A binder for a site where a helix lies beside a strand has to satisfy several kinds of chemistry at once. Charged side chains need partners to compensate for the water they give up, the nonpolar surface between them needs a close fit, and exposed backbone needs well-aligned hydrogen bonds. Here the site belongs to ribosome-binding factor A from Gammaproteobacteria, and the binder is a nanobody. Every structure and every change in binding described is computed, not measured.

Target sequence: MKMSKTIKKLNDRLVIAVEKLAVQAKEELPGFARLEHSVKFDLFPGSLLVSCYFETHDDLDKAKSSEKKYQKKLHNMLMKQGILLKEPTHNLKFYVQPKTEQSA

Starting nanobody: QVQLQESGGGLVQPGGSLRLSCAASGSISNIISMGWYRQAPGKQREQVATITRNGSGNYADSVKGRFTISRDNAKNTVYLQMNSLKPEDTAVYYCNALQLRPGKFTTDSWGQGTQVTVSS

Numbering runs sequentially along each chain and follows no antibody scheme. Mutations are always in the binder, and each candidate is built on and compared with the parent, the best design so far.

At the start, the binder faces the target's helix with I32 of CDR1 on E19 and V23, and with R53 of CDR2 in a salt bridge to E19. Its CDR3 places L98 on target V23 and K26, while the backbones of K104 and T106 pair with target strand residues H37 and L35.

The first candidate is P102G, at a CDR3 proline with no lasting target contact. Predicted binding goes up sharply, and this becomes the parent. Glycine makes no lasting contact either, and framework Q47 loses its packing on target E27, so contacts do not explain the gain. Removing the proline ring may let the loop turn more comfortably.

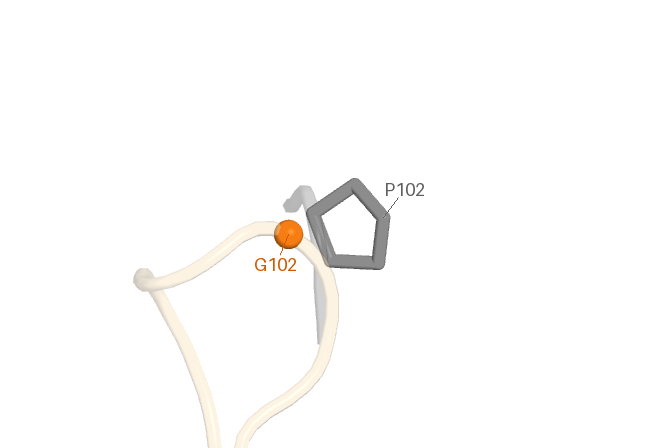
P102G, with no target residue near enough to draw; close-ups show old side chains in gray, new ones in orange and target residues in blue. Here and below, any dashes link polar atoms that lie close in one sampled model; the description keeps to bonds found in a majority of the models.

Next comes L100K/K104I. L100 rests on target E19, and K104 lies against target H37, pairing with its backbone. With both in place, predicted binding is stronger than the parent's, and both are kept. The pose shifts: K100 only grazes target V15 and E19, and I104 packs on target R34 and E36. The strand pairing slides, so that binder F105 now pairs with target L35 and binder T107 with target A33, while framework Y37 gains hydrogen bonds to target K26. The new arrangement may matter more than either side chain.

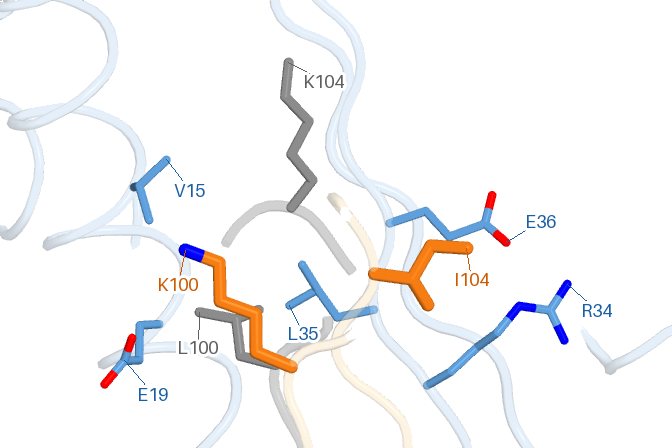
L100K/K104I near target V15, E19, R34, L35 and E36, with the old binder laid onto the new pose.

M34V/T106S alters two peripheral contacts: M34 brushes target K26, and T106 brushes target A33 and R34. Were the binder to take on this pair, the predicted result would be a large loss of binding. No reliable pose emerges, and such light contacts do not explain why.

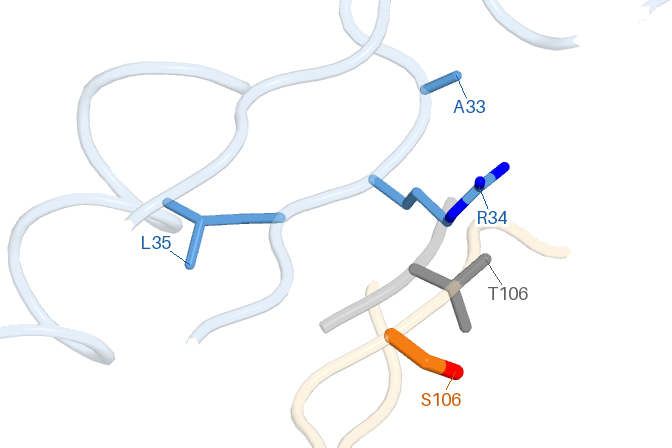
T106S laid onto the parent's pose, beside target A33, R34 and L35.

In I32H/T50Y/F105N/T107M, I32 packs on target E19 and T50 skims target K26 and E27. F105 covers target V18, E19, A22 and L35, while T107 lies against target K26, F32 and A33. For this set, predicted binding is far lower, with no dependable pose. Putting a small polar amide on the nonpolar patch under F105 is a plausible cause, though any of the four could contribute.

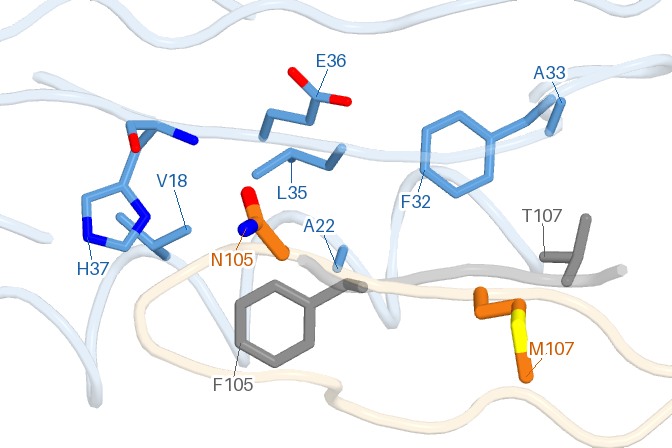
F105N and T107M laid onto the parent's pose, near target V18, A22, F32, A33 and L35.

F105Y adds just a hydroxyl to the ring that spans the target's helix and strand. Predicted binding after this mutation is on par with that of the parent, which stays. Tyrosine preserves the packing and backbone pairing and adds a hydrogen bond to target E19. That bond may merely repay the cost of stripping water from both partners.

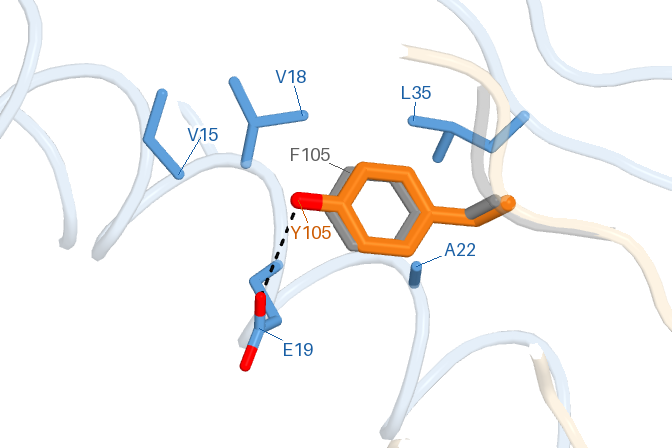
F105Y among target V15, V18, E19, A22 and L35.

K100V/I104V/T107G shrinks three CDR3 residues. K100 lightly touches the target's helix, I104 lies on target R34 and E36, and T107 hydrogen-bonds to the backbone of target F32 and A33. This candidate is predicted to underperform the parent badly, and its pose is uncertain. Glycine is a poor strand former and may loosen the pairing at 107, but its effect is not isolated.

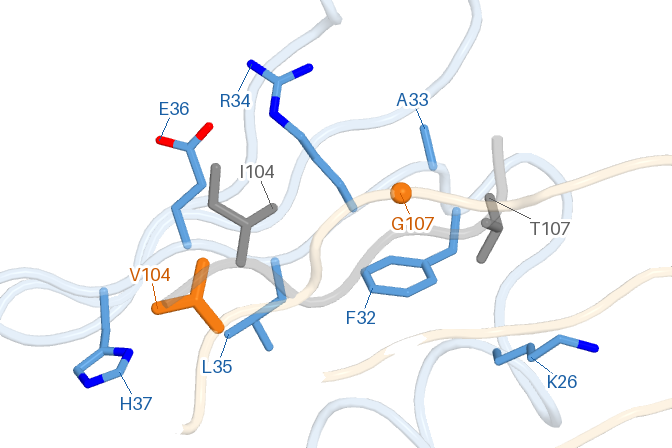
I104V and T107G laid onto the parent's pose, near target K26 and residues F32 to H37.

T106S now appears alone, removing a methyl group from a residue in slight contact with target A33 and R34. Predicted binding goes steeply down, again without a reliable pose, so this mutation could account for the earlier M34V/T106S result by itself. Threonine's branched side chain favors an extended backbone, and it may hold its neighbors 105 and 107 in position for pairing.

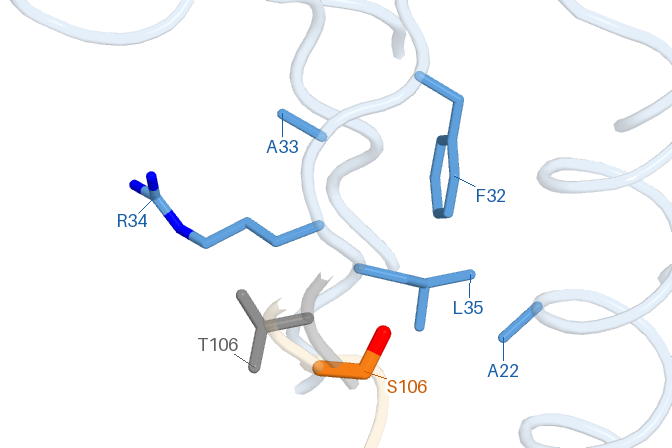
T106S laid onto the parent's pose, near target A22, F32, A33, R34 and L35.

N58D/G103K/I104D/F105M changes N58, which packs on target E27, and G103, which skirts target L35 to H37, along with I104 on the strand and the F105 ring. With these in place, predicted binding is much weaker than the parent's, and no pose is trustworthy. The aspartates could be repelled by target E27 and E36, and methionine lacks the ring's broad face.

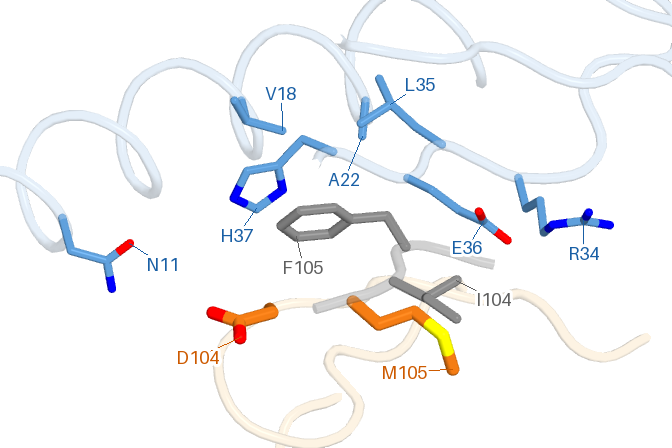
I104D and F105M laid onto the parent's pose, near target V18, A22, R34, L35 and E36.

In T52S/L98F/T106D, T52 grazes target V23, L98 sits on target A22, V23 and K26, and T106 lightly meets the strand. Adopting these would bring a large predicted loss. F98 reaches further, to target F32, and D106 packs on target R34, but S52 loses contact and binder Y37 gives up its packing and its bond to the backbone of target K26. The bulkier ring may displace its neighbors, and aspartate again removes the branching at 106.

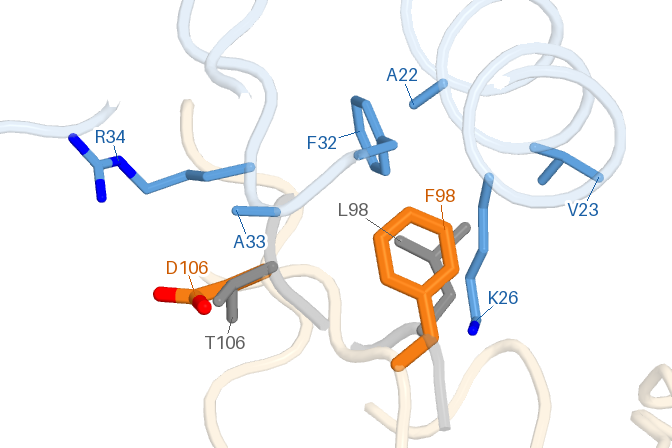
L98F and T106D with target A22, V23, K26, F32, A33 and R34.

I32V/G35F/R53Y/N58F concerns the helix contacts: I32 and R53 engage target E19, G35 is just within reach of target K26, and N58 rests on target E27. For this candidate, predicted binding is much lower. V32 keeps its contact and F35 packs on target K26 and E27, but Y53 and F58 only skim target K20 and E27, respectively. Losing the salt bridge is a likely cost that added aromatic surface does not repay.

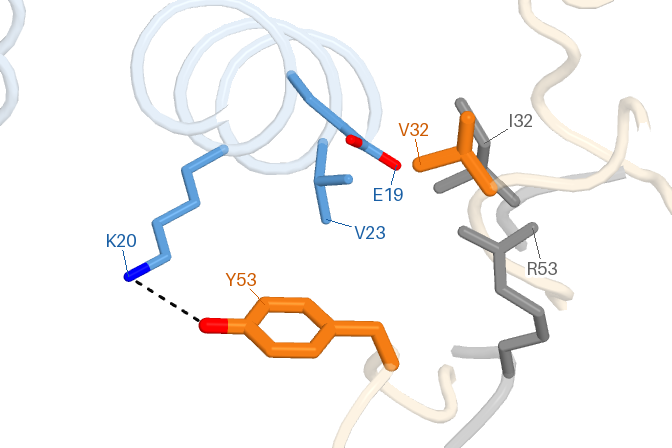
I32V and R53Y beside target E19, K20 and V23.

S33R/N96S/L98S/F105I replaces S33, which brushes target K26, and N96, which hydrogen-bonds to it, together with L98 and F105 on the helix. Predicted binding after these mutations is far worse than the parent's, with no credible pose. Two major nonpolar contacts shrink at once, and arginine brings positive charge near a lysine, so there are several possible causes.

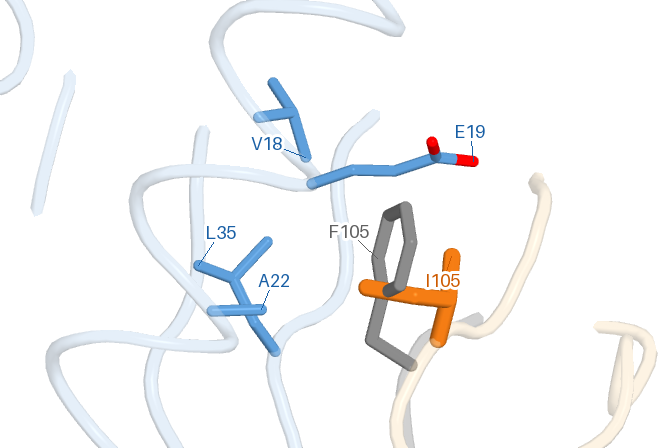
F105I laid onto the parent's pose, near target V18, E19, A22 and L35.

I32V/K100V/F105Y/T107A involves I32 on target E19, K100 at the helix margin, F105 between helix and strand, and T107 against target K26, F32 and A33. This candidate is predicted to outperform the parent and replaces it. V32 holds its contact, V100 has no lasting one, and Y105 bonds to target E19. A107 gives up threonine's extra hydrogen bonds but keeps the backbone pairing with target A33, suggesting that the pairing is what counts. F105Y alone made no predicted difference, and the credit cannot be assigned.

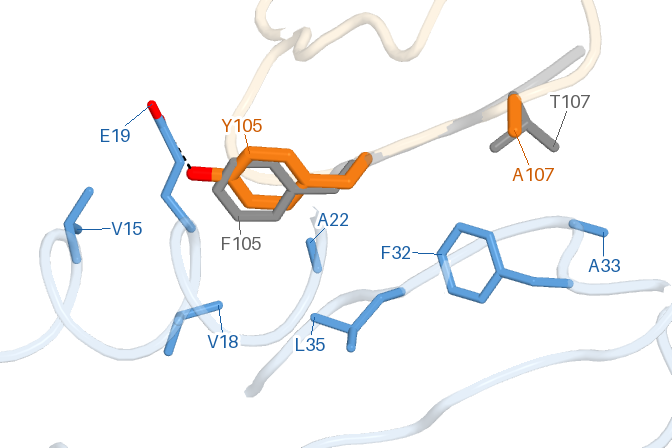
F105Y and T107A with target V18, E19, A22, F32, A33 and L35.

N96Q/A107T lengthens the amide bonded to target K26 and restores threonine where alanine packs on target K26 and F32. Predicted binding goes down, so the parent stands. T107 recovers its bonds to the backbone of target F32 and A33, but Q96 scarcely reaches target K26. Glutamine may be too long to aim its amide well, or alanine may simply fit better at 107.

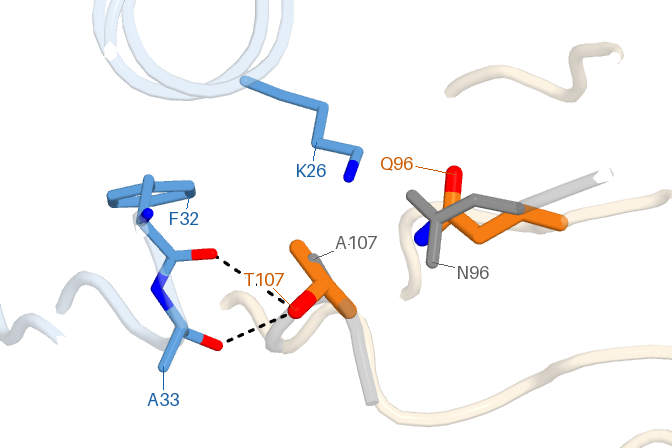
N96Q and A107T beside target K26, F32 and A33.

S33A/M34V/Q99T changes three residues that have no lasting target contact in this parent. With them in place, predicted binding is stronger, and all three carry forward. Binder A33 and V34 now brush target K26, while T99 stays clear. The backbone of binder N96 gains a hydrogen bond to that lysine, though T50 loses one to target E27. The benefit may be indirect, through better-positioned loops.

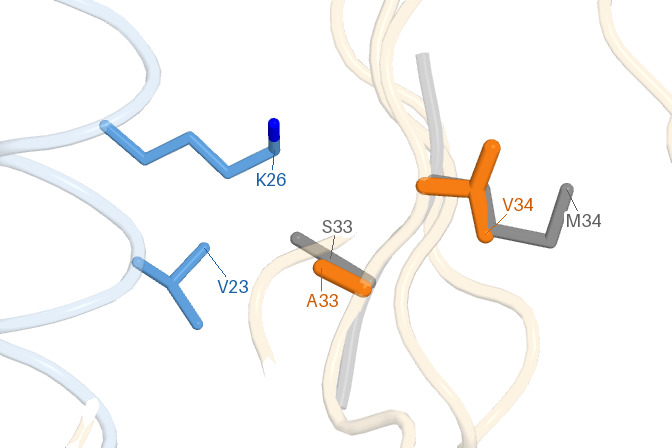
S33A and M34V near target V23 and K26.

R53L/Y105V/A107G touches the salt bridge to target E19, the ring that also bonds to E19, and the alanine on target F32. Were the binder to take these on, a large loss of binding would be expected. No reliable pose is found. Both polar partners of target E19 are gone, and glycine may again slacken the strand.

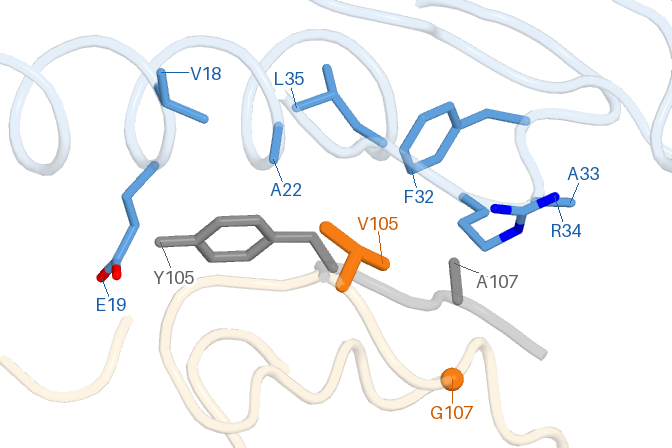
Y105V and A107G laid onto the parent's pose, near target V18, E19, A22, F32, A33 and L35.

G103L/Y105V enlarges the glycine skirting target L35 to H37 and shortens the tyrosine covering target V18, E19, A22 and L35. For this pair, predicted binding is lower. L103 packs on target H37 and pairs with its backbone. V105 still pairs with target L35 but packs only on target A22, so valine probably sustains the strand while leaving much of the patch uncovered.

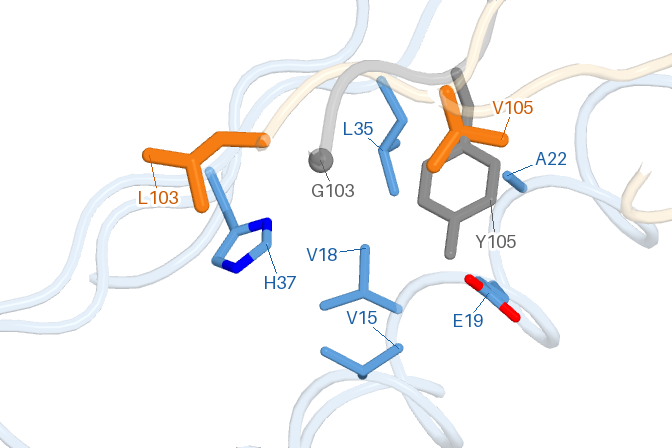
G103L and Y105V with target V18, E19, A22, L35 and H37.

N96G/G103A/Y105E/T106P alters N96, bonded to target K26, the Y105 ring, and G103 and T106, both lightly touching the strand. Predicted binding afterward is much worse than the parent's, and the pose is unresolved. Glutamate would put a charge on a nonpolar patch beside target E19, and proline could distort the paired backbone.

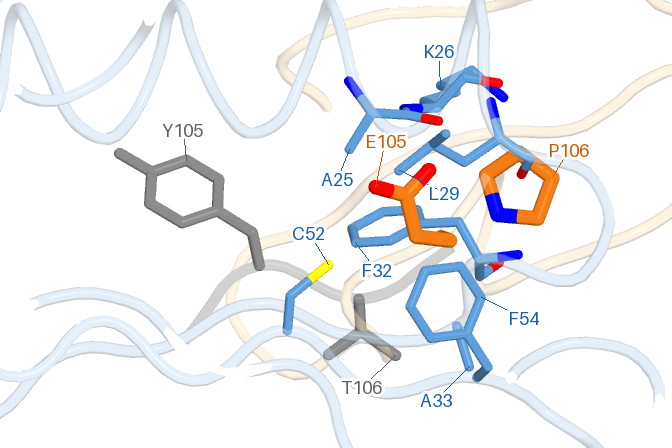
Y105E and T106P laid onto the parent's pose, near target A25, K26, L29, F32 and A33.

In V32E/N96Y/I104S/A107L, the old residues meet target E19, K26, the R34 and E36 pair, and F32, respectively. This candidate is predicted to fall far short of the parent, with no dependable pose. Like charges at binder 32 and target E19, crowding at 96 and 107, and lost packing at 104 could all contribute.

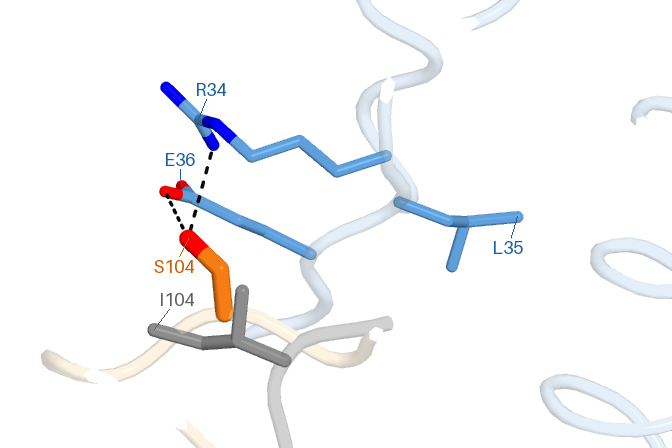
I104S beside target R34, L35 and E36.

L98D replaces the leucine lying on target A22, V23 and K26. Predicted binding drops sharply, and no reliable pose remains. Although aspartate might seem a good partner for the lysine, this spot is largely nonpolar, and burying a carboxylate there is probably costly.

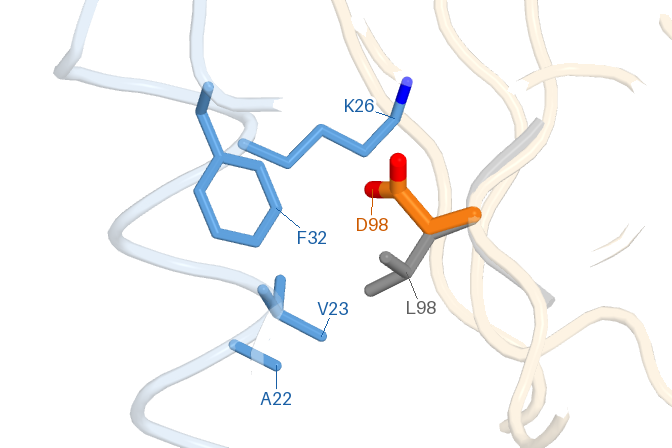
L98D laid onto the parent's pose, near target A22, V23, K26 and F32.

The best design is therefore the parent established by S33A/M34V/Q99T. Relative to the start it carries I32V/S33A/M34V/Q99T/L100V/P102G/K104I/F105Y/T107A, and it is predicted to bind far better, with a confidently modelled interface.

Final nanobody: QVQLQESGGGLVQPGGSLRLSCAASGSISNIVAVGWYRQAPGKQREQVATITRNGSGNYADSVKGRFTISRDNAKNTVYLQMNSLKPEDTAVYYCNALTVRGGIYTADSWGQGTQVTVSS

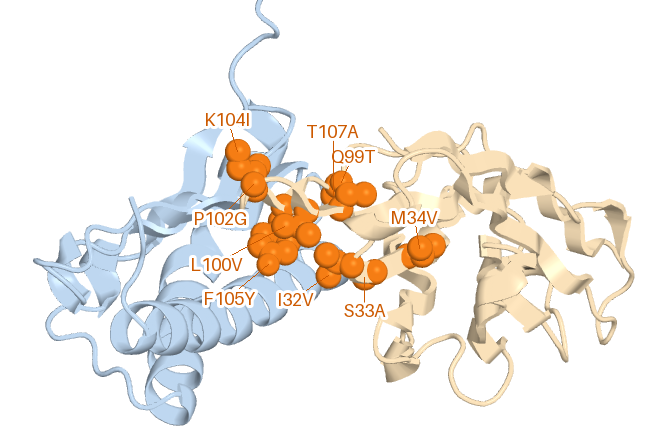
The final complex, with the target in pale blue, the binder in pale orange and side chains that differ from the start as orange spheres.

For this target, the predictions favor a CDR3 that pairs with the strand while covering the adjacent helix. Binder positions 105 and 107 supply the backbone bonds to target L35 and A33. Position 105 suits phenylalanine or tyrosine over target V18, A22 and L35, and 98 suits leucine on target A22, V23 and K26. Glycine at 102 and threonine at 106 are favored, apparently for loop shape. On evidence from combined mutations, so are isoleucine at 104 and alanine at 107.

Around this core, the favored design meets target E19 with R53 and a small nonpolar residue at 32, target K26 with hydrogen bonds from Y37 and N96, and target E27 with packing from Q47, T50 and N58. The predictions argue most directly against aspartate at 98 and serine at 106. More tentatively, they discourage losing the ring at 105 or the salt bridge at 53, placing glycine at 107, and setting acidic side chains beside the target's glutamates.